Biochemist: A phenylalanine on a loop stands out in this arginine-rich site on an Abi-like protein from Actinomycetes.

The target reads: MSSASTTGGDQGWDHAVILHLLTDERFASYRAGRTLDGAFALYEWNMVASAAVMTTTGMVEVIVRNALDRQLAEWAATRHSGASWLDVIPLDPRGQDDLRKARRRAGGLGASHGKVIAELTFGFWRYLVASRYFTALWVPQLHEAFPAGASDLRRRRKDVEHLLQEQQFVRNRAAHHEPIHRRNLQADFDGAVRLCDWIHPQAAAWVASKSSLPAVIAARPTL

The starting minibinder reads: MSKYEFSEENNEEFIEEVDKLQDKYFEEQEKLIKEFDKKNKEFASLSDEEKEENAPEGAKEEEKFNKDMQKAYEKYDKEVDEVIDKFEKRQ

A model of the two together, with the target as the first chain:
Amino acid sequence: MSSASTTGGDQGWDHAVILHLLTDERFASYRAGRTLDGAFALYEWNMVASAAVMTTTGMVEVIVRNALDRQLAEWAATRHSGASWLDVIPLDPRGQDDLRKARRRAGGLGASHGKVIAELTFGFWRYLVASRYFTALWVPQLHEAFPAGASDLRRRRKDVEHLLQEQQFVRNRAAHHEPIHRRNLQADFDGAVRLCDWIHPQAAAWVASKSSLPAVIAARPTL
Amino acid sequence: MSKYEFSEENNEEFIEEVDKLQDKYFEEQEKLIKEFDKKNKEFASLSDEEKEENAPEGAKEEEKFNKDMQKAYEKYDKEVDEVIDKFEKRQ
Repeated sequence: MSSASTTGGDQGWDHAVILHLLTDERFASYRAGRTLDGAFALYEWNMVASAAVMTTTGMVEVIVRNALDRQLAEWAATRHSGASWLDVIPLDPRGQDDLRKARRRAGGLGASHGKVIAELTFGFWRYLVASRYFTALWVPQLHEAFPAGASDLRRRRKDVEHLLQEQQFVRNRAAHHEPIHRRNLQADFDGAVRLCDWIHPQAAAWVASKSSLPAVIAARPTL
Repeated sequence: MSKYEFSEENNEEFIEEVDKLQDKYFEEQEKLIKEFDKKNKEFASLSDEEKEENAPEGAKEEEKFNKDMQKAYEKYDKEVDEVIDKFEKRQ
């Protein structure tokens, strides 16, 4: 039996060769005060953490998207004679462009509501809770997507907007393979669960039970 | 009637004001992120010995980044409240 290193020598690779292949810029942030093996442990952990962020924020995205879609359908049903909200929502030029692109990706004029909704980005949904839609959407209806949020509608909107911004930020860094190992990922997990809890307690329970972030955070290499 | 049901003219003006605040906030946010990313790059270029000596400074820079991001949000948050109050009173 080989007494080979835990660095991958038994498995046909060597950290020094891998370092050369990775090109320095991305790896440099992990080298602080560490052996090469320690830097690779943190780099590899960061990849696992990024995957956990992507799945966690993905669950949040689906929950938030569907909660907002339900309220927008109700808004259209009661205020616009049951027209599809996609046809009557008072979007700014950015939102109109996002919707046009989503319709194209979903298959054009014949695309189902569900296909169009699925093509709208996380940022689209975040922007619908922004202050510019306070009077047009939030006060009349969208606050109902988060019934367990703050009782004050101004506070509720701010709380929701803030957590969505944080989720989008960490998701974007994870998606672009940027270092997140210095970030307070526990706060990101707590925010994901809280945002879903404002929608429905079982959504919070589902995210909390399925997210690997707590286990990944606990397994972070020490320096 | 909700106290936030502004006239069409007032609502258009309200939207213009909050859009400007949001743009200002996004600019500040991007500035802070860019500065933080730059500092992370500078730290990453240090020798292993220098990184160990400067590890407390790296933690302080992240704490400062988090505080500055929160302050920028709180300022934006307060400014939006002031605009809402302004248009609520105008009715």

Structural biologist: That binder lays two helices against the site. Every structure and outcome we discuss is computed, with nothing measured at the bench.

Biochemist: Is the variant with threonine in place of the binder's Val80 a poorer binder than the starting design, our incumbent?

Structural biologist: No, it is predicted to be equivalent, so the incumbent stays. Valine packs against the target's Ser131, while the similarly sized, more polar threonine only grazes Ser131 and Arg157.

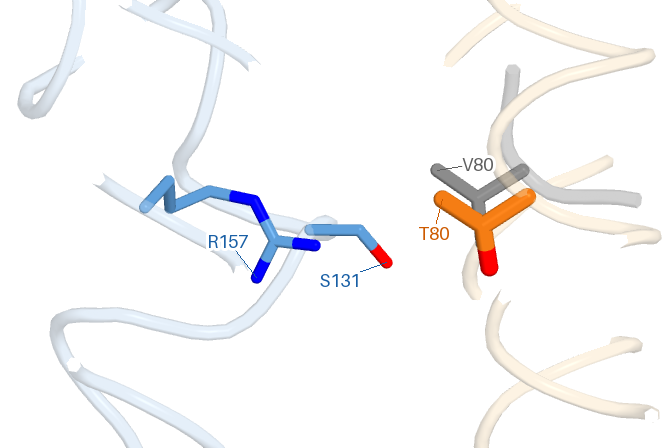
Threonine in place of Val80 near Ser131 and Arg157, with the old side chain gray, the new one orange and target residues blue. Only one of the repeated predictions is pictured each time, with dashes for its possible hydrogen bonds; the text follows the consensus of the predictions, so the two can differ.

Biochemist: Where does a variant land with glutamine in place of Phe26, phenylalanine in place of Asp37 and alanine in place of Asp48?

Structural biologist: On par, by prediction. Binder positions 26 and 48 have little contact to lose. Asp37 gives up a salt bridge to the target's Arg173 but also escapes its like-charged Glu178, which may even out.

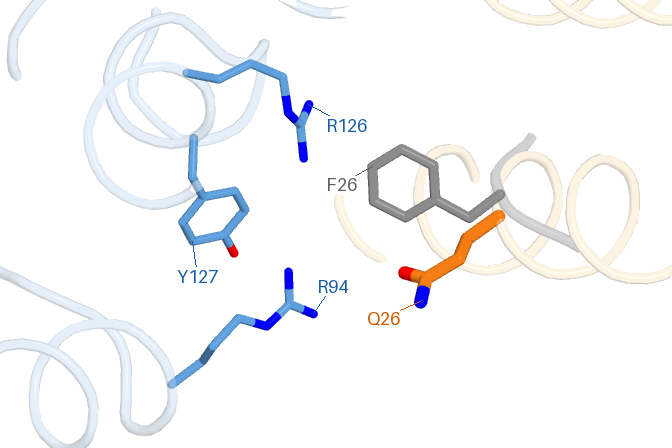
Glutamine in place of Phe26, with the target's Arg94, Arg126 and Tyr127.

Biochemist: Would lysine in place of Asp81 compromise the binder's hold?

Structural biologist: Yes, severely, the prediction says. This second-helix aspartate forms salt bridges with the target's Arg154 and Lys158. Lysine presumably repels both, and no reliable bound arrangement emerges.

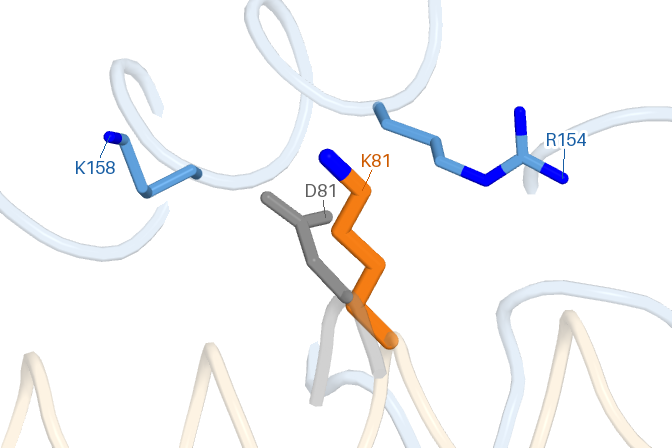
Lysine in place of Asp81, with the target's Arg154 and Lys158.

Biochemist: What does glutamate in place of Asp48 do to complex formation?

Structural biologist: It is predicted to leave it unaffected. The longer acid turns a glancing contact with the target's Arg31 into a salt bridge, but exposed ion pairs often gain little over contact with water.

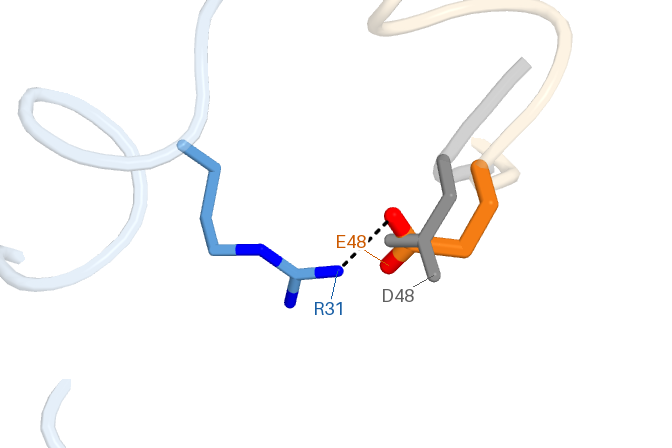
Glutamate in place of Asp48 beside the target's Arg31, with the old binder laid onto the new pose.

Biochemist: Does phenylalanine in place of Tyr73 make a poorer binder?

Structural biologist: No, a better one in the prediction, and it becomes the incumbent. The ring still packs on the target's His162 but loses its hydrogen bond to the Lys158 backbone. On the binder's first helix, Gln22 gains a hydrogen bond to the target's Ser131, while Tyr25 packs on its Gln165 and Gln29 hydrogen-bonds there. Dropping the hydroxyl may let the binder settle differently.

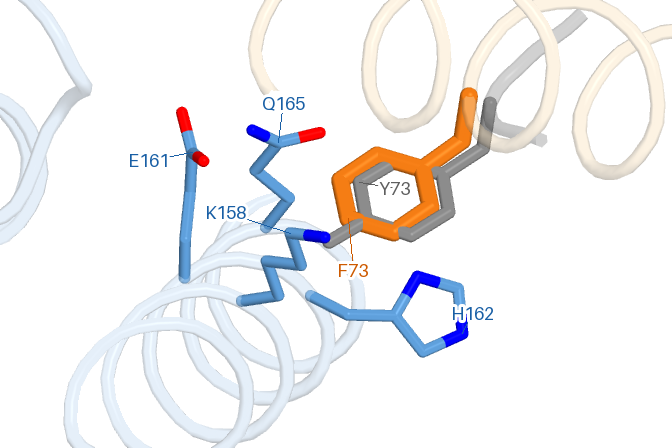
Phenylalanine in place of Tyr73, with the target's Lys158, Glu161, His162 and Gln165.

Biochemist: Where do alanine in place of Ile15, leucine in place of Ile33 and tyrosine in place of Glu52 land together?

Structural biologist: Far below the incumbent, as computed. Ala15 still meets the target's Arg132 and Tyr52 reaches its Gly33, but Leu33 largely slips off its Phe169. The binder's Tyr25 and Phe26 also lose packing. No single edit can be blamed.

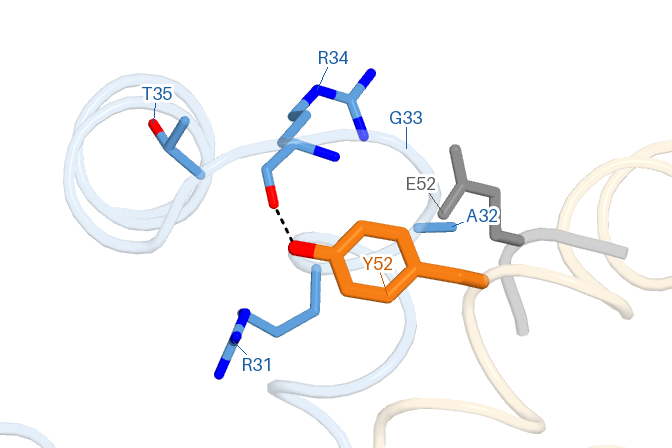
Tyrosine in place of Glu52, with target residues Arg31 through Thr35.

Biochemist: Would the hold suffer with alanine in place of Asn11, aspartate in place of Gln22 and glutamate in place of Lys78?

Structural biologist: Yes, it is predicted to loosen. Ala11 cannot hydrogen-bond to the target's Thr135. Asp22 keeps a bond to the target's Ser131 but lacks glutamine's bonds to the backbone of that loop. Binder position 78 makes no lasting contact either way.

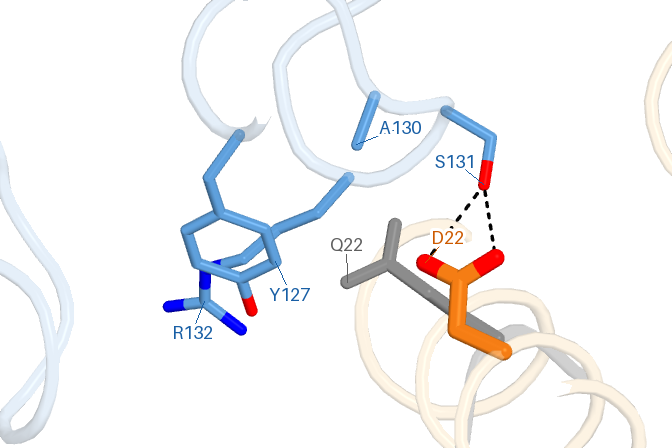
Aspartate in place of Gln22, with the target's Tyr127, Ala130, Ser131 and Arg132.

Biochemist: What is the forecast for alanine in place of Asn11 alone?

Structural biologist: Complex formation is predicted to be strongly disfavoured. The bond to the target's Thr135 goes, along with contacts from the binder's Gln22, Tyr25 and Phe26, suggesting that the asparagine anchors the first helix. The contacts don't explain why the triple edit suffers less.

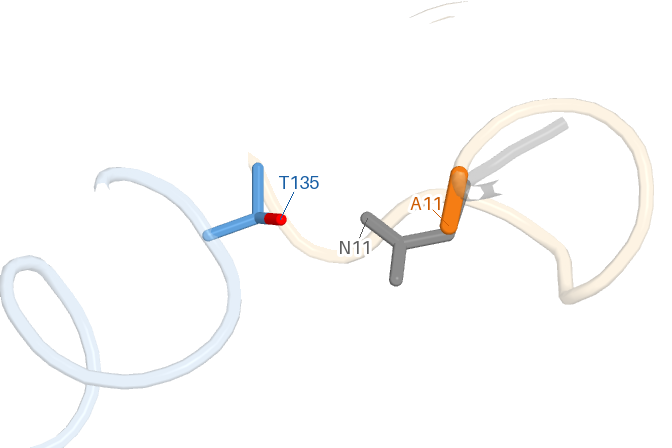
Alanine in place of Asn11, with the target's Thr135.

Biochemist: Is the variant with phenylalanine in place of Tyr76 a poorer binder?

Structural biologist: Yes, it is predicted to be far poorer. This tyrosine hydrogen-bonds to the target's Ser131 and Glu161, linking a loop and a helix, whereas phenylalanine merely brushes Ser131. First-helix contacts fall away too. Unlike the hydroxyl at binder position 73, this one appears to hold the interface together.

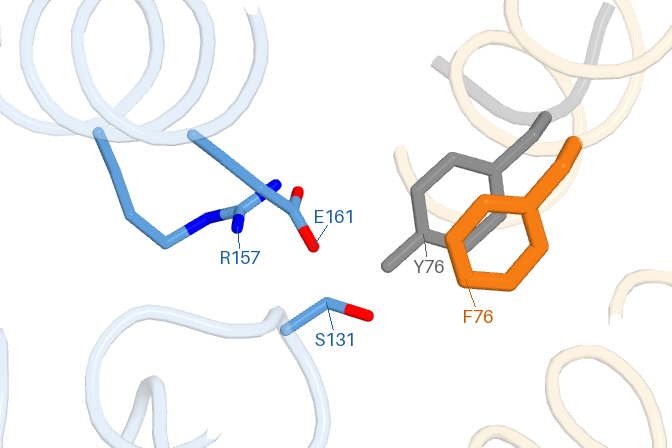
Phenylalanine in place of Tyr76, with the target's Ser131, Arg157 and Glu161.

Biochemist: Where does the variant land with histidine in place of Val18 and tryptophan in place of both Asp77 and Asp85?

Structural biologist: Far below, by prediction, with no convincing docked structure. The valine packs on the target's Ser131, and the aspartates pair with its Lys158 and Arg154, respectively. Added bulk, lost charge or both could be responsible.

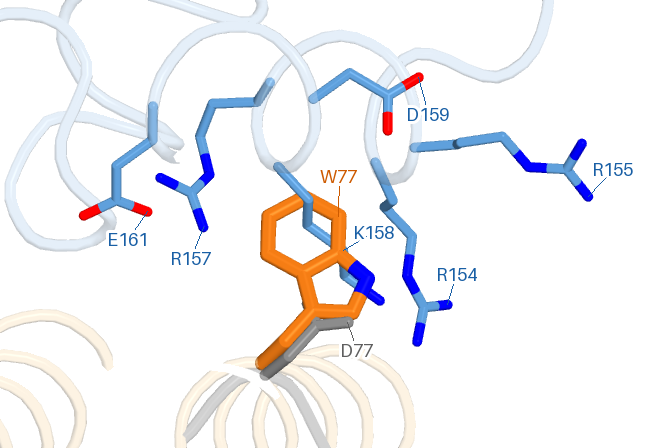
Tryptophan in place of Asp77, laid onto the earlier design's pose near the target's Arg154, Arg155, Arg157 and Lys158.

Biochemist: Would tryptophan in place of Asp37, aspartate in place of Gly58 and tyrosine in place of Asp81 compromise the hold?

Structural biologist: Yes, the predicted loss is large, and the binder's placement becomes uncertain. Salt bridges to the target's Arg173, Arg154 and Lys158 are removed, and a side chain appears where glycine skims its Arg182. These effects cannot be separated.

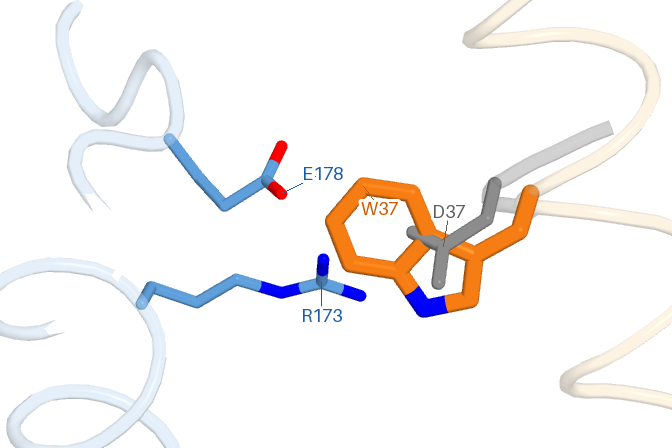
Tryptophan in place of Asp37, laid onto the earlier design's pose near the target's Arg173 and Glu178.

Biochemist: How does complex formation respond to leucine in place of Asp23, glutamate in place of Lys51 and tyrosine in place of Phe73?

Structural biologist: It is predicted to be about unchanged. Tyr73 regains its bond to the backbone of the target's Lys158, Glu51 packs on the target's Ala28 as lysine does, and Leu23 makes no persistent contact. The companion edits may offset the returning hydroxyl, so phenylalanine's advantage could depend on context.

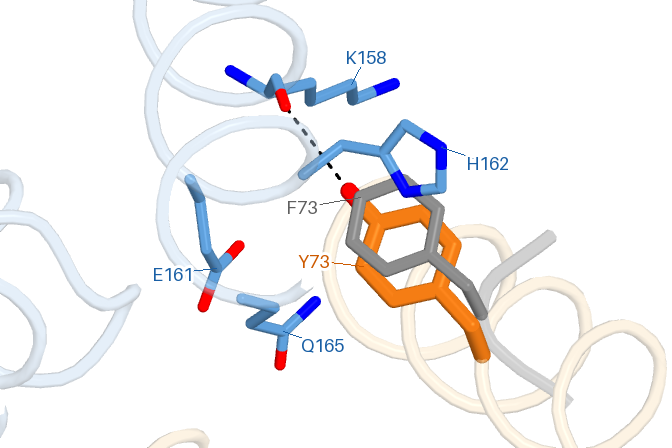
Tyrosine in place of Phe73, with the target's Lys158, Glu161, His162 and Gln165.

Biochemist: Do alanine in place of Asp19, aspartate in place of Gln22 and arginine in place of Met69 make a poorer binder?

Structural biologist: No, a better one as modelled, and all three edits enter the incumbent. Ala19 gives up a salt bridge to the target's Arg132, but the binder's Asp22 and Asp23 now pair with that arginine, and Asp22 hydrogen-bonds to the target's Ser131. Where methionine has no steady partner, Arg69 pairs with the target's Glu166 and packs on its Phe169. These gains seem to outweigh like charges nearby, though the credit belongs to the set.

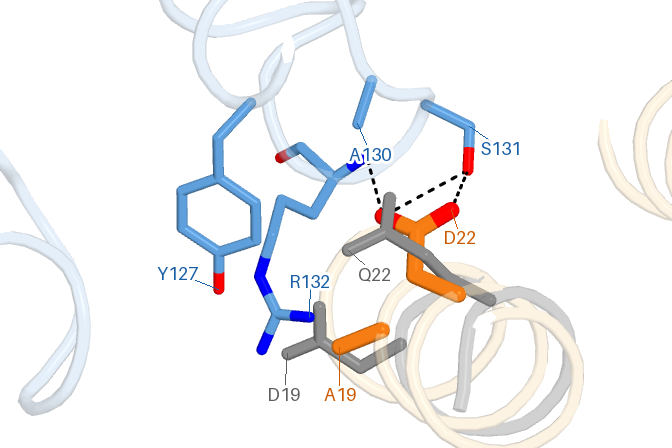
Aspartate in place of Gln22 and alanine in place of Asp19, with the target's Tyr127, Ala130, Ser131 and Arg132.

Biochemist: Where do glutamate in place of Asp48, isoleucine in place of Asn54 and aspartate in place of Ala59 land?

Structural biologist: Level with the incumbent in the prediction. Asp59 trades packing on the target's Arg182 for a salt bridge, Glu48 just grazes its Arg31, and Ile54 finds no partner. Again an extra ion pair brings no evident gain.

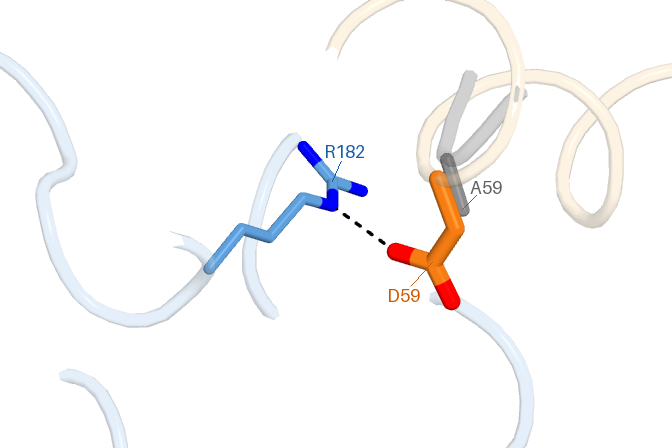
Aspartate in place of Ala59, with the target's Arg182.

Biochemist: Would tyrosine in place of Phe36, leucine in place of Lys51 and phenylalanine in place of Ile84 compromise the hold?

Structural biologist: Yes, it is expected to weaken. Each keeps its target partners: Arg173, faintly, for Tyr36, Ala28 for Leu51, and Phe134 and Arg154 for Phe84. Yet the binder's Asp22 loses its bond to the target's Ser131 and its salt bridge to Arg132. The local contacts don't reveal why.

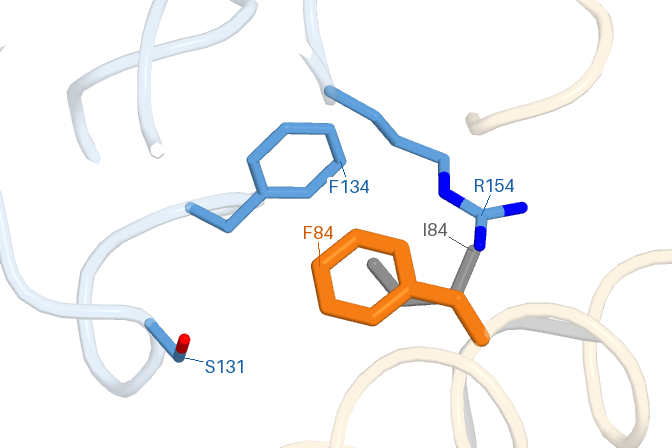
Phenylalanine in place of Ile84, with the target's Ser131, Phe134 and Arg154.

Biochemist: What happens to complex formation with histidine in place of Tyr25 and phenylalanine in place of both Asp81 and Ile84?

Structural biologist: It is predicted to be essentially unaffected. His25 keeps the hydrogen bond to the target's Gln165. Phe81 loses the salt bridges but packs on the target's Arg154, as does Phe84. So binder position 81 can do without an acid here, suggesting that lysine's trouble is its positive charge.

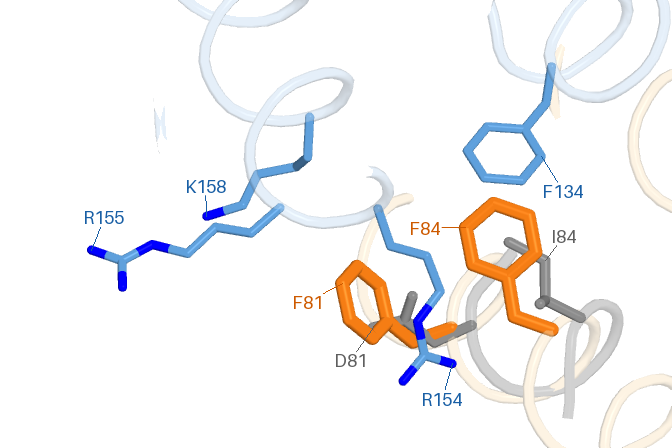
Phenylalanine in place of Asp81 and Ile84, with the target's Phe134, Arg154, Arg155 and Lys158.

Biochemist: Is the binder poorer with phenylalanine in place of Tyr4, serine in place of Ala44 and tryptophan in place of Phe73?

Structural biologist: No, it is computed to be equivalent. Phe4, in the binder's opening loop, keeps the packing on the target's Phe134, Val139 and Arg154, and Ser44 still meets its Glu25. Trp73 spreads across the target's Lys158, Glu161 and His162, while the binder's Gln70 loses its bond to that histidine.

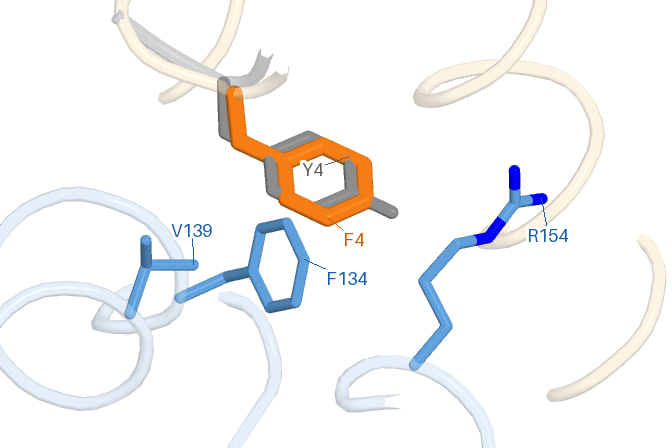
Phenylalanine in place of Tyr4, with the target's Phe134, Val139 and Arg154.

Biochemist: Where does tyrosine in place of Phe26 land?

Structural biologist: On par, as predicted. It adds hydrogen bonds to the target's Arg126 and Glu161 but stops packing on its Tyr127, apparently an even trade.

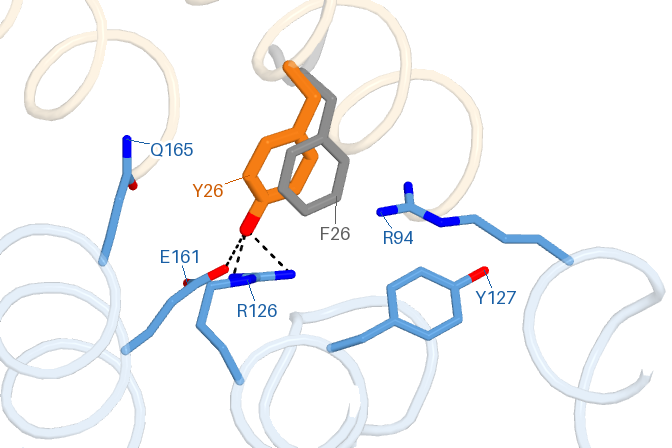
Tyrosine in place of Phe26, with the target's Arg94, Arg126, Tyr127, Glu161 and Gln165.

Biochemist: Which design comes out best overall?

Structural biologist: The incumbent carrying Ala19, Asp22, Arg69 and Phe73. It is predicted to be far better than the start, with a confidently modelled interface.

Its sequence reads: MSKYEFSEENNEEFIEEVAKLDDKYFEEQEKLIKEFDKKNKEFASLSDEEKEENAPEGAKEEEKFNKDRQKAFEKYDKEVDEVIDKFEKRQ

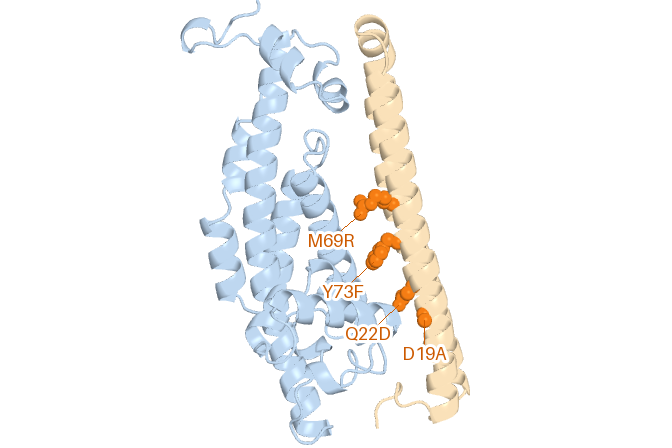
The final complex, with the target pale blue, the binder pale orange and side chains that differ from the start as orange spheres.

Biochemist: So what does this target want from a binder?

Structural biologist: The predictions favour precise hydrogen bonding to its loop: binder Asn11 to target Thr135, and the hydroxyl of binder Tyr76 to target Ser131 and Glu161. They favour a plain phenyl ring at binder position 73 against the target's His162, with tryptophan tolerated alongside other edits. As a set, they favour binder Ala19, Asp22 by the target's Arg132, and Arg69 by its Glu166 and Phe169.

The favoured design also covers the target's Phe134 with nonpolar side chains at binder positions 4, 14 and 84, and faces its Arg154 and Lys158 with acids, though phenylalanine can serve at 81. The predictions argue against a positive charge there, against stripping the polar groups from binder positions 11 and 76, and against swapping several interface acids for bulky rings at once. Extra salt bridges to the target's Arg31 or Arg182 bring no predicted benefit.